# Mutations in a minibinder directed at CutA

The target was the divalent-cation tolerance protein CutA from Bdellovibrionota. Its site combined a largely hydrophobic patch on two helices with neighbouring loops and strands, and contained several acidic side chains.

Target sequence: METRVILVTCPTNEIAETIARSVVEARLAACVNLISEVKSIYRWQEKVQEDQEVLLVIKSNATKLGELEKHILELHPYDTPEFVALSPSYVNPKYSTWISNEL

Starting minibinder, 82 residues: RQRPVPLTPEEIEEMAEIAERALAQPPSPEVTPAQREILRALVRQLRSGKPISLKALEKMARFMAGNPELKERLVRAIRRAQ

In silico complex, binder last:
Amino acid sequence: METRVILVTCPTNEIAETIARSVVEARLAACVNLISEVKSIYRWQEKVQEDQEVLLVIKSNATKLGELEKHILELHPYDTPEFVALSPSYVNPKYSTWISNEL
Amino acid sequence: RQRPVPLTPEEIEEMAEIAERALAQPPSPEVTPAQREILRALVRQLRSGKPISLKALEKMARFMAGNPELKERLVRAIRRAQ
């Protein structure tokens, strides 16, 4: 159906890899890219914090989004995990078909 | 984002040891393979000195459901550290 790209940050490579493998195995995502060594700069409790994190770029679709979020939140160790779903304005048809077939 | 819990080296060692003993046991049906791997990753995070939140510590205990006595020991250690 409609493709979604989801951004999730994780504290370590091991946690990122575990979540990524789990969502692909469960057919909640067709693909996950892991981008290591992401520097995150943010305000938390009135202080600017700096962390090194891993970014997951998850390819899925609109029909799986609720289950995907529930699955990730169960595994994710943060108090306030990031789960940001984006709707691409265009995806080439062969790629969007492949995504749908793997879900 | 996470709210770190300040832990002493002794508290880190106690919590990590309890969880490592649970990980040394055979897998159980109460805990999925993914949950077990998250538990392992969180123990490594704890031992590395990287910040860890109360929610992450509570998740460690939840993923020890197959080892209730060790789970309860971890829950008590978490309460003492607060």

All structures and binding effects described here were computed, and none was measured.

Binder helix 2 lay across target I15, T18 and L75, helix 3 followed the target segment from L73 to D79, and the N-terminal loop reached target Y42, W44 and E53. Each design was made from, and compared with, the best one so far, called the reference. Mutated positions always belong to the binder.

## K59L

K59, in helix 3, hydrogen-bonded to the backbone of target L73, E74 and H76. The leucine variant's predicted affinity was higher than that of the starting design, and it became the reference. L59 rested on target P77, while binder S53 and K55 gained hydrogen bonds to the nearby target backbone. Binder Q35 and R62 lost their polar contacts with target E74. A nonpolar partner for the proline ring, together with the new bonds, probably outweighed those losses.

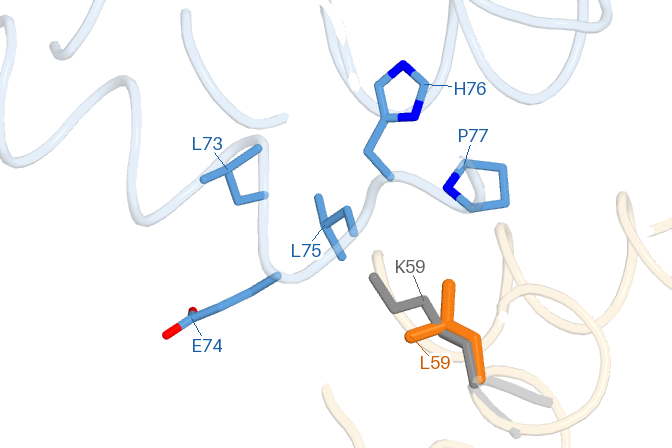
K59L near target L73 to P77, with the old side chain gray, the new one orange and target residues blue. These views use one predicted model apiece and draw its polar contacts as dashes; only those that persist from model to model count as bonds in the text.

## I38Q, R44Y and F63R

In helix 2, I38 contacted target I15, T18 and L75, and R44 formed a salt bridge with target E14; F63, in helix 3, touched target L75. Together, the mutations were predicted to reduce affinity sharply and were discarded. Q38 bonded to the L75 backbone but left I15, Y44 lost the salt bridge, and R63 only grazed the target. Poorer hydrophobic coverage was a plausible cause, though no single mutation could be blamed.

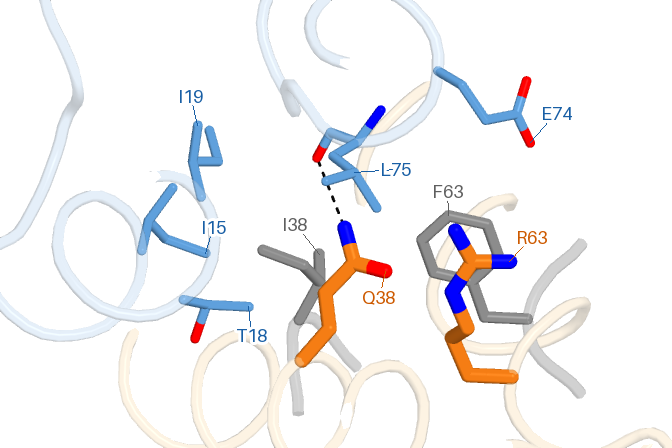
I38Q and F63R beside target I15, T18, E74 and L75.

## E37G

E37, in helix 2, lay against target T18. With glycine there, modelled binding improved, and the mutation was carried forward. G37 scarcely reached T18, so the contacts did not explain the gain. Removing a negative charge near an acidic site may have helped.

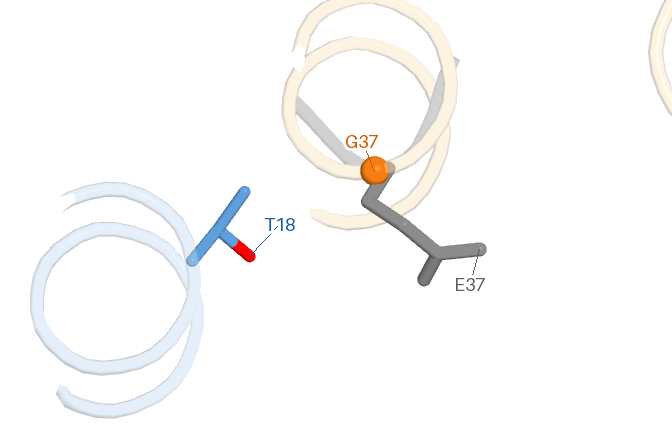
E37G beside target T18.

## K55R, L59F and F63Q

These helix 3 positions contacted target D79, P77 and L75, respectively. The triple mutant fell far short of the reference in predicted binding and was dropped. It could not be placed reliably on the target. Larger residues at 55 and 59 may have crowded the target loop, or glutamine may have suited L75 poorly.

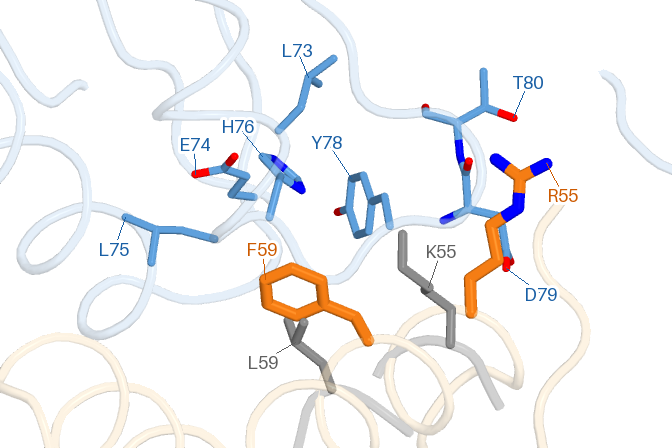
L59F and K55R laid onto the earlier pose, near target L75, H76, Y78 and D79.

## K55E

K55 lay against target D79 and had gained backbone hydrogen bonds to target H76 and Y78. In comparison to the reference, the glutamate variant showed a large computed loss of affinity and was not kept. No dependable binding pose emerged. A carboxylate probably repelled D79, and it could not replace lysine as a donor to backbone carbonyls.

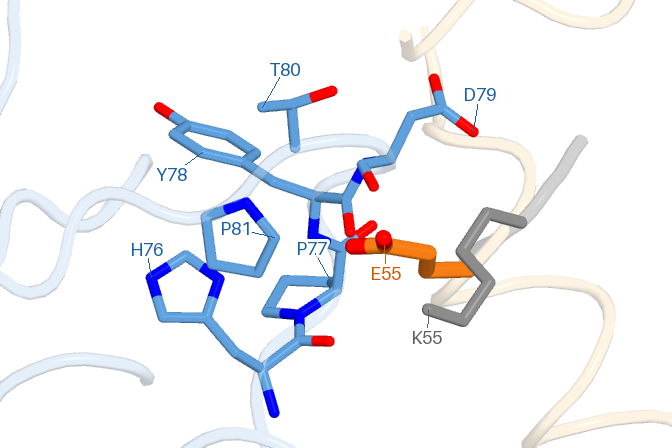
K55E laid onto the earlier pose, beside target H76 to P81.

## R76A

Binder R76, in helix 4, had no persistent contact with the target. Alanine was expected to leave affinity about the same, and the reference was retained. A76 made no lasting contact either, consistent with a position outside the interface.

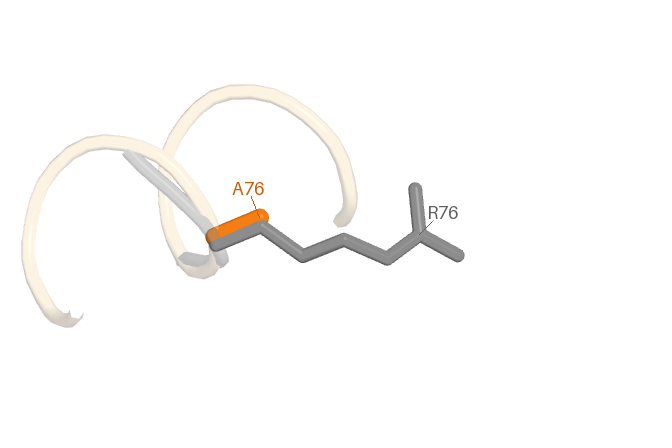
R76A, with no target residue close enough to draw.

## R1Y, I38E and F63Y

The N-terminal R1 touched target Y42, formed a salt bridge with E53 and paired its backbone with D79 and T80. Binder I38 covered target I15, T18 and L75, and binder F63 also met L75. The variant's predicted affinity was far lower, and it was set aside. Its position on the target was uncertain. Losing the salt bridge or placing a charge on the hydrophobic patch could each have contributed.

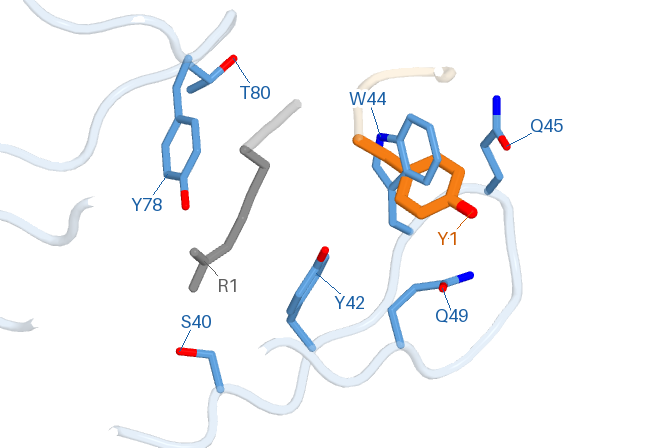
R1Y overlaid on the earlier pose, near target Y42, W44, Y78 and T80.

## M15F

M15, in helix 1, did not steadily engage the target. Phenylalanine was predicted to roughly preserve affinity, and the reference stayed unchanged. Binder F15 also remained clear of the target, which probably accounted for the neutral result.

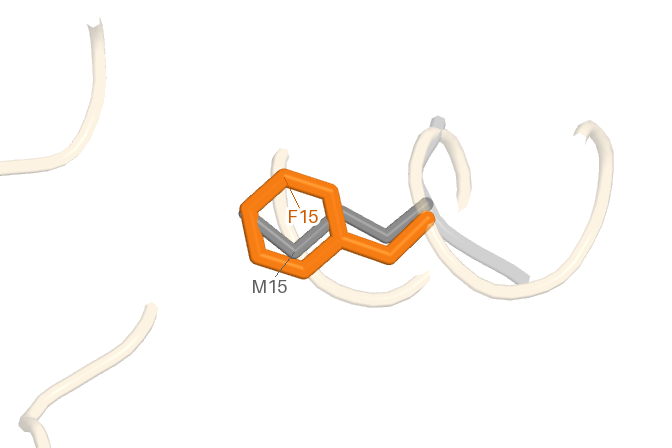
M15F, with no target residue near enough to show.

## I38H, A41K and Q45Y

Along helix 2, I38 met target I15, T18 and L75, A41 met target E14 and I15, and binder Q45 met target P11 and T12. With these mutations, modelled binding worsened, and none was adopted. H38 kept its neighbours and bonded to the L75 backbone, K41 bonded to T18, and Y45 extended to I15 and P77. However, binder A34 and L42 lost contact with target L75 and I15, respectively, suggesting that the new side chains unseated the helix.

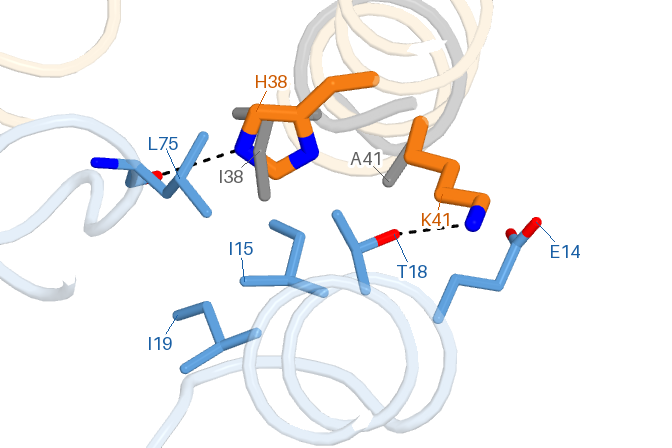
I38H and A41K beside target E14, I15, T18 and L75.

## A34L, R40P and L42E

In helix 2, A34 touched target L75, R40 brushed target E14, and L42 rested on target I15 and P77. The variant greatly underperformed the reference in the prediction and was rejected. L34 reached target H71, E74 and L75, but P40 and E42 made little contact, and binder L59 and F63 lost their packing. Proline may have distorted the helix, and glutamate was probably a poor substitute between two nonpolar residues.

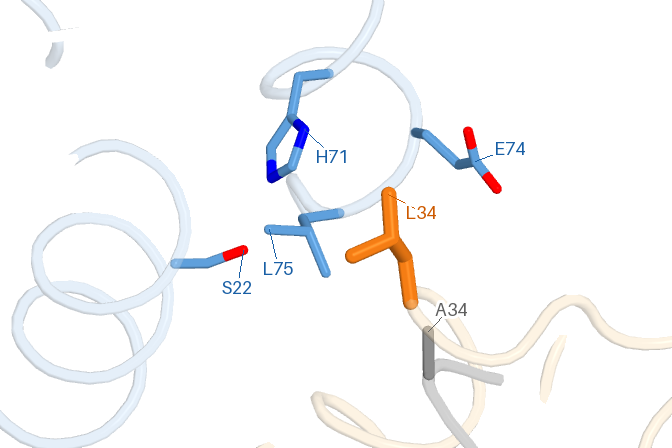
A34L near target S22, H71, E74 and L75, with the old binder laid onto the new pose.

## R3I, A41G and K55D

R3, in the N-terminal loop, lay on target W44 and bonded through its backbone to D79. Binder A41 faced target E14 and I15, and binder K55 faced D79. The variant showed a large loss of predicted affinity and was discarded. No reliable complex was obtained. An acid at 55 echoed K55E, although the other mutations may also have mattered.

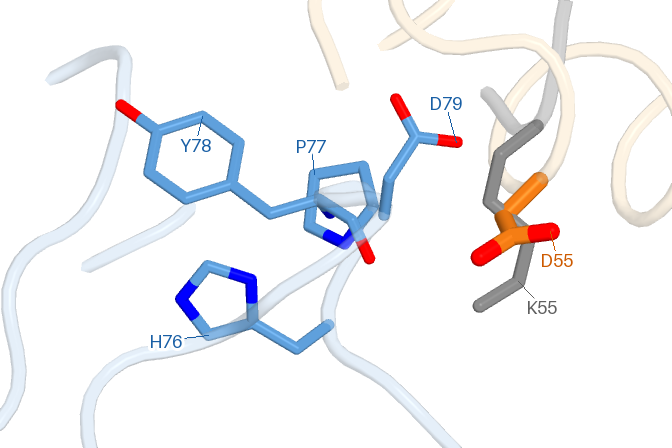
K55D overlaid on the earlier pose, beside target H76 to D79.

## R3T, Q35N and R40E

R3 engaged target W44 and D79, while Q35 and R40 in helix 2 lightly touched target L75 and E14, respectively. The combination was expected to lower affinity and was not kept. T3 hydrogen-bonded to target W44 and Q45, and N35 remained marginal. Binder E40 sat close to target E14, where repulsion may have outweighed the added bonds.

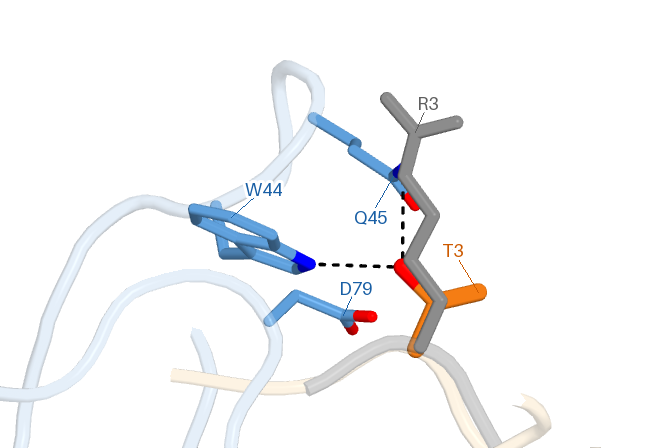
R3T beside target W44, Q45 and D79.

## M15F, R44H and L74F

Binder R44 was salt-bridged to target E14, whereas binder M15 and L74, in helices 1 and 4, lacked steady target contacts. Computed affinity was higher for this variant, which became the reference. H44 lay against E14 and hydrogen-bonded to it, and neither phenylalanine engaged the target. Since M15F alone had been neutral, the histidine or altered packing within the binder around F74 may have been responsible, but neither was tested separately.

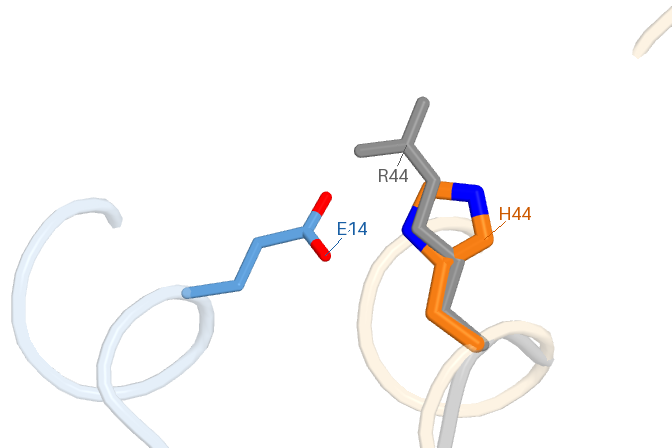
R44H beside target E14.

## A41M

The methyl group of A41 sat against target E14 and I15. Methionine was predicted to reduce affinity greatly, so alanine stayed. M41 touched the same residues, but binder L42 lost target I15 and P77, and binder R3 lost target W44. The longer side chain probably propped helix 2 away from the surface.

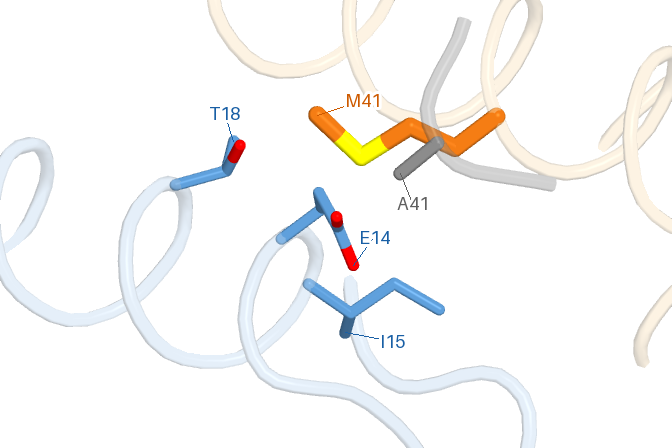
A41M beside target E14, I15 and T18.

## F63E

F63 rested on target L75. With glutamate in its place, predicted binding weakened, and phenylalanine was retained. E63 found no steady partner, and binder A56 parted from target P77. This suggested that the aromatic ring helped hold helix 3 against the hydrophobic patch.

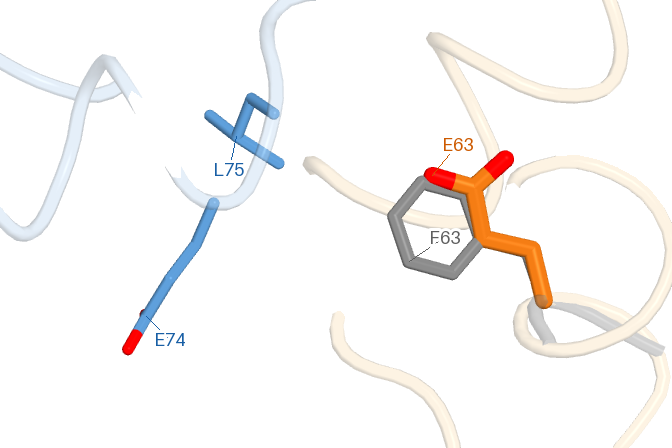
F63E beside target E74 and L75.

## Q35Y, Q45L and A56L

In helix 2, Q35 grazed target L75 and binder Q45 touched target T12; A56, in helix 3, met target P77. The variant trailed the reference by a wide predicted margin and was dropped. Its pose was too uncertain to assign contacts. Crowding at P77 was one possible cause.

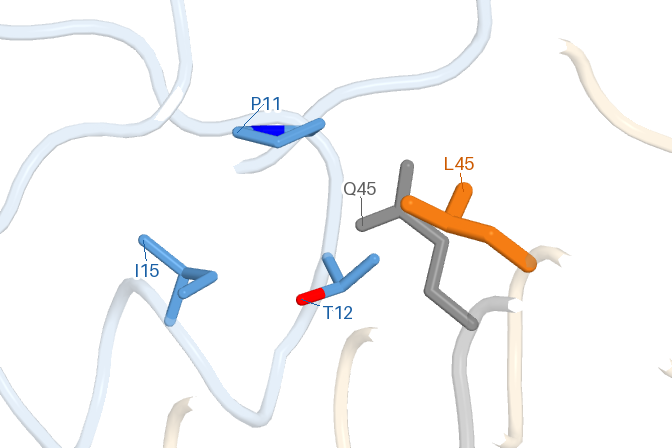
Q45L near target P11, T12 and I15.

## A41R

A41 fitted closely against target E14 and I15. The arginine variant showed a large computed loss of affinity and was not adopted. R41 touched both residues but formed no salt bridge with E14. Binder L42 again lost target I15 and P77, and binder H44 lost its hydrogen bond to E14. As with methionine, size was the likely problem.

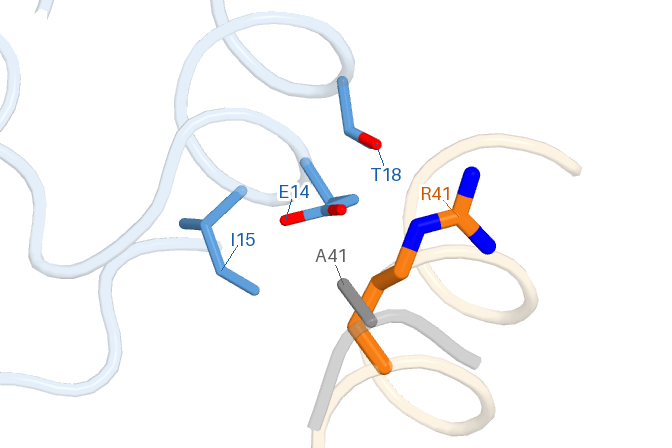
A41R beside target E14, I15 and T18.

## The final design and what the site favors

The best design carried M15F, E37G, R44H, K59L and L74F. It was predicted to bind far better than the starting design, with a confidently modelled interface.

Final sequence: RQRPVPLTPEEIEEFAEIAERALAQPPSPEVTPAQRGILRALVHQLRSGKPISLKALELMARFMAGNPELKERFVRAIRRAQ

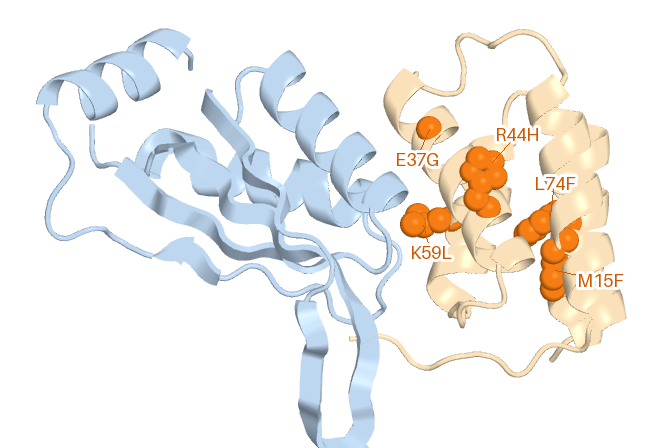
The final complex, with the target pale blue, the binder pale orange and the mutated side chains as orange spheres.

The predictions favored a nonpolar centre, with binder I38 and L42 covering target I15, L75 and P77, binder L59 on P77, and binder F63 on L75. Single mutations supported leucine at 59 and phenylalanine at 63, whereas evidence for 38 and 42 came from combinations. Position 41 favored alanine, apparently small enough to let its neighbours reach the target.

Around this centre, the favored design placed lysine at 55, beside target D79, and histidine at 44, beside target E14. Binder K50 and S53 bonded to the target backbone, and binder R1 and R3 secured the N-terminal loop at target E53 and W44. The predictions argued against long side chains at 41, acids at 55 or 63 and, less certainly, acids at 38, 40 or 42. Added hydrogen bonds did not rescue designs that lost hydrophobic packing.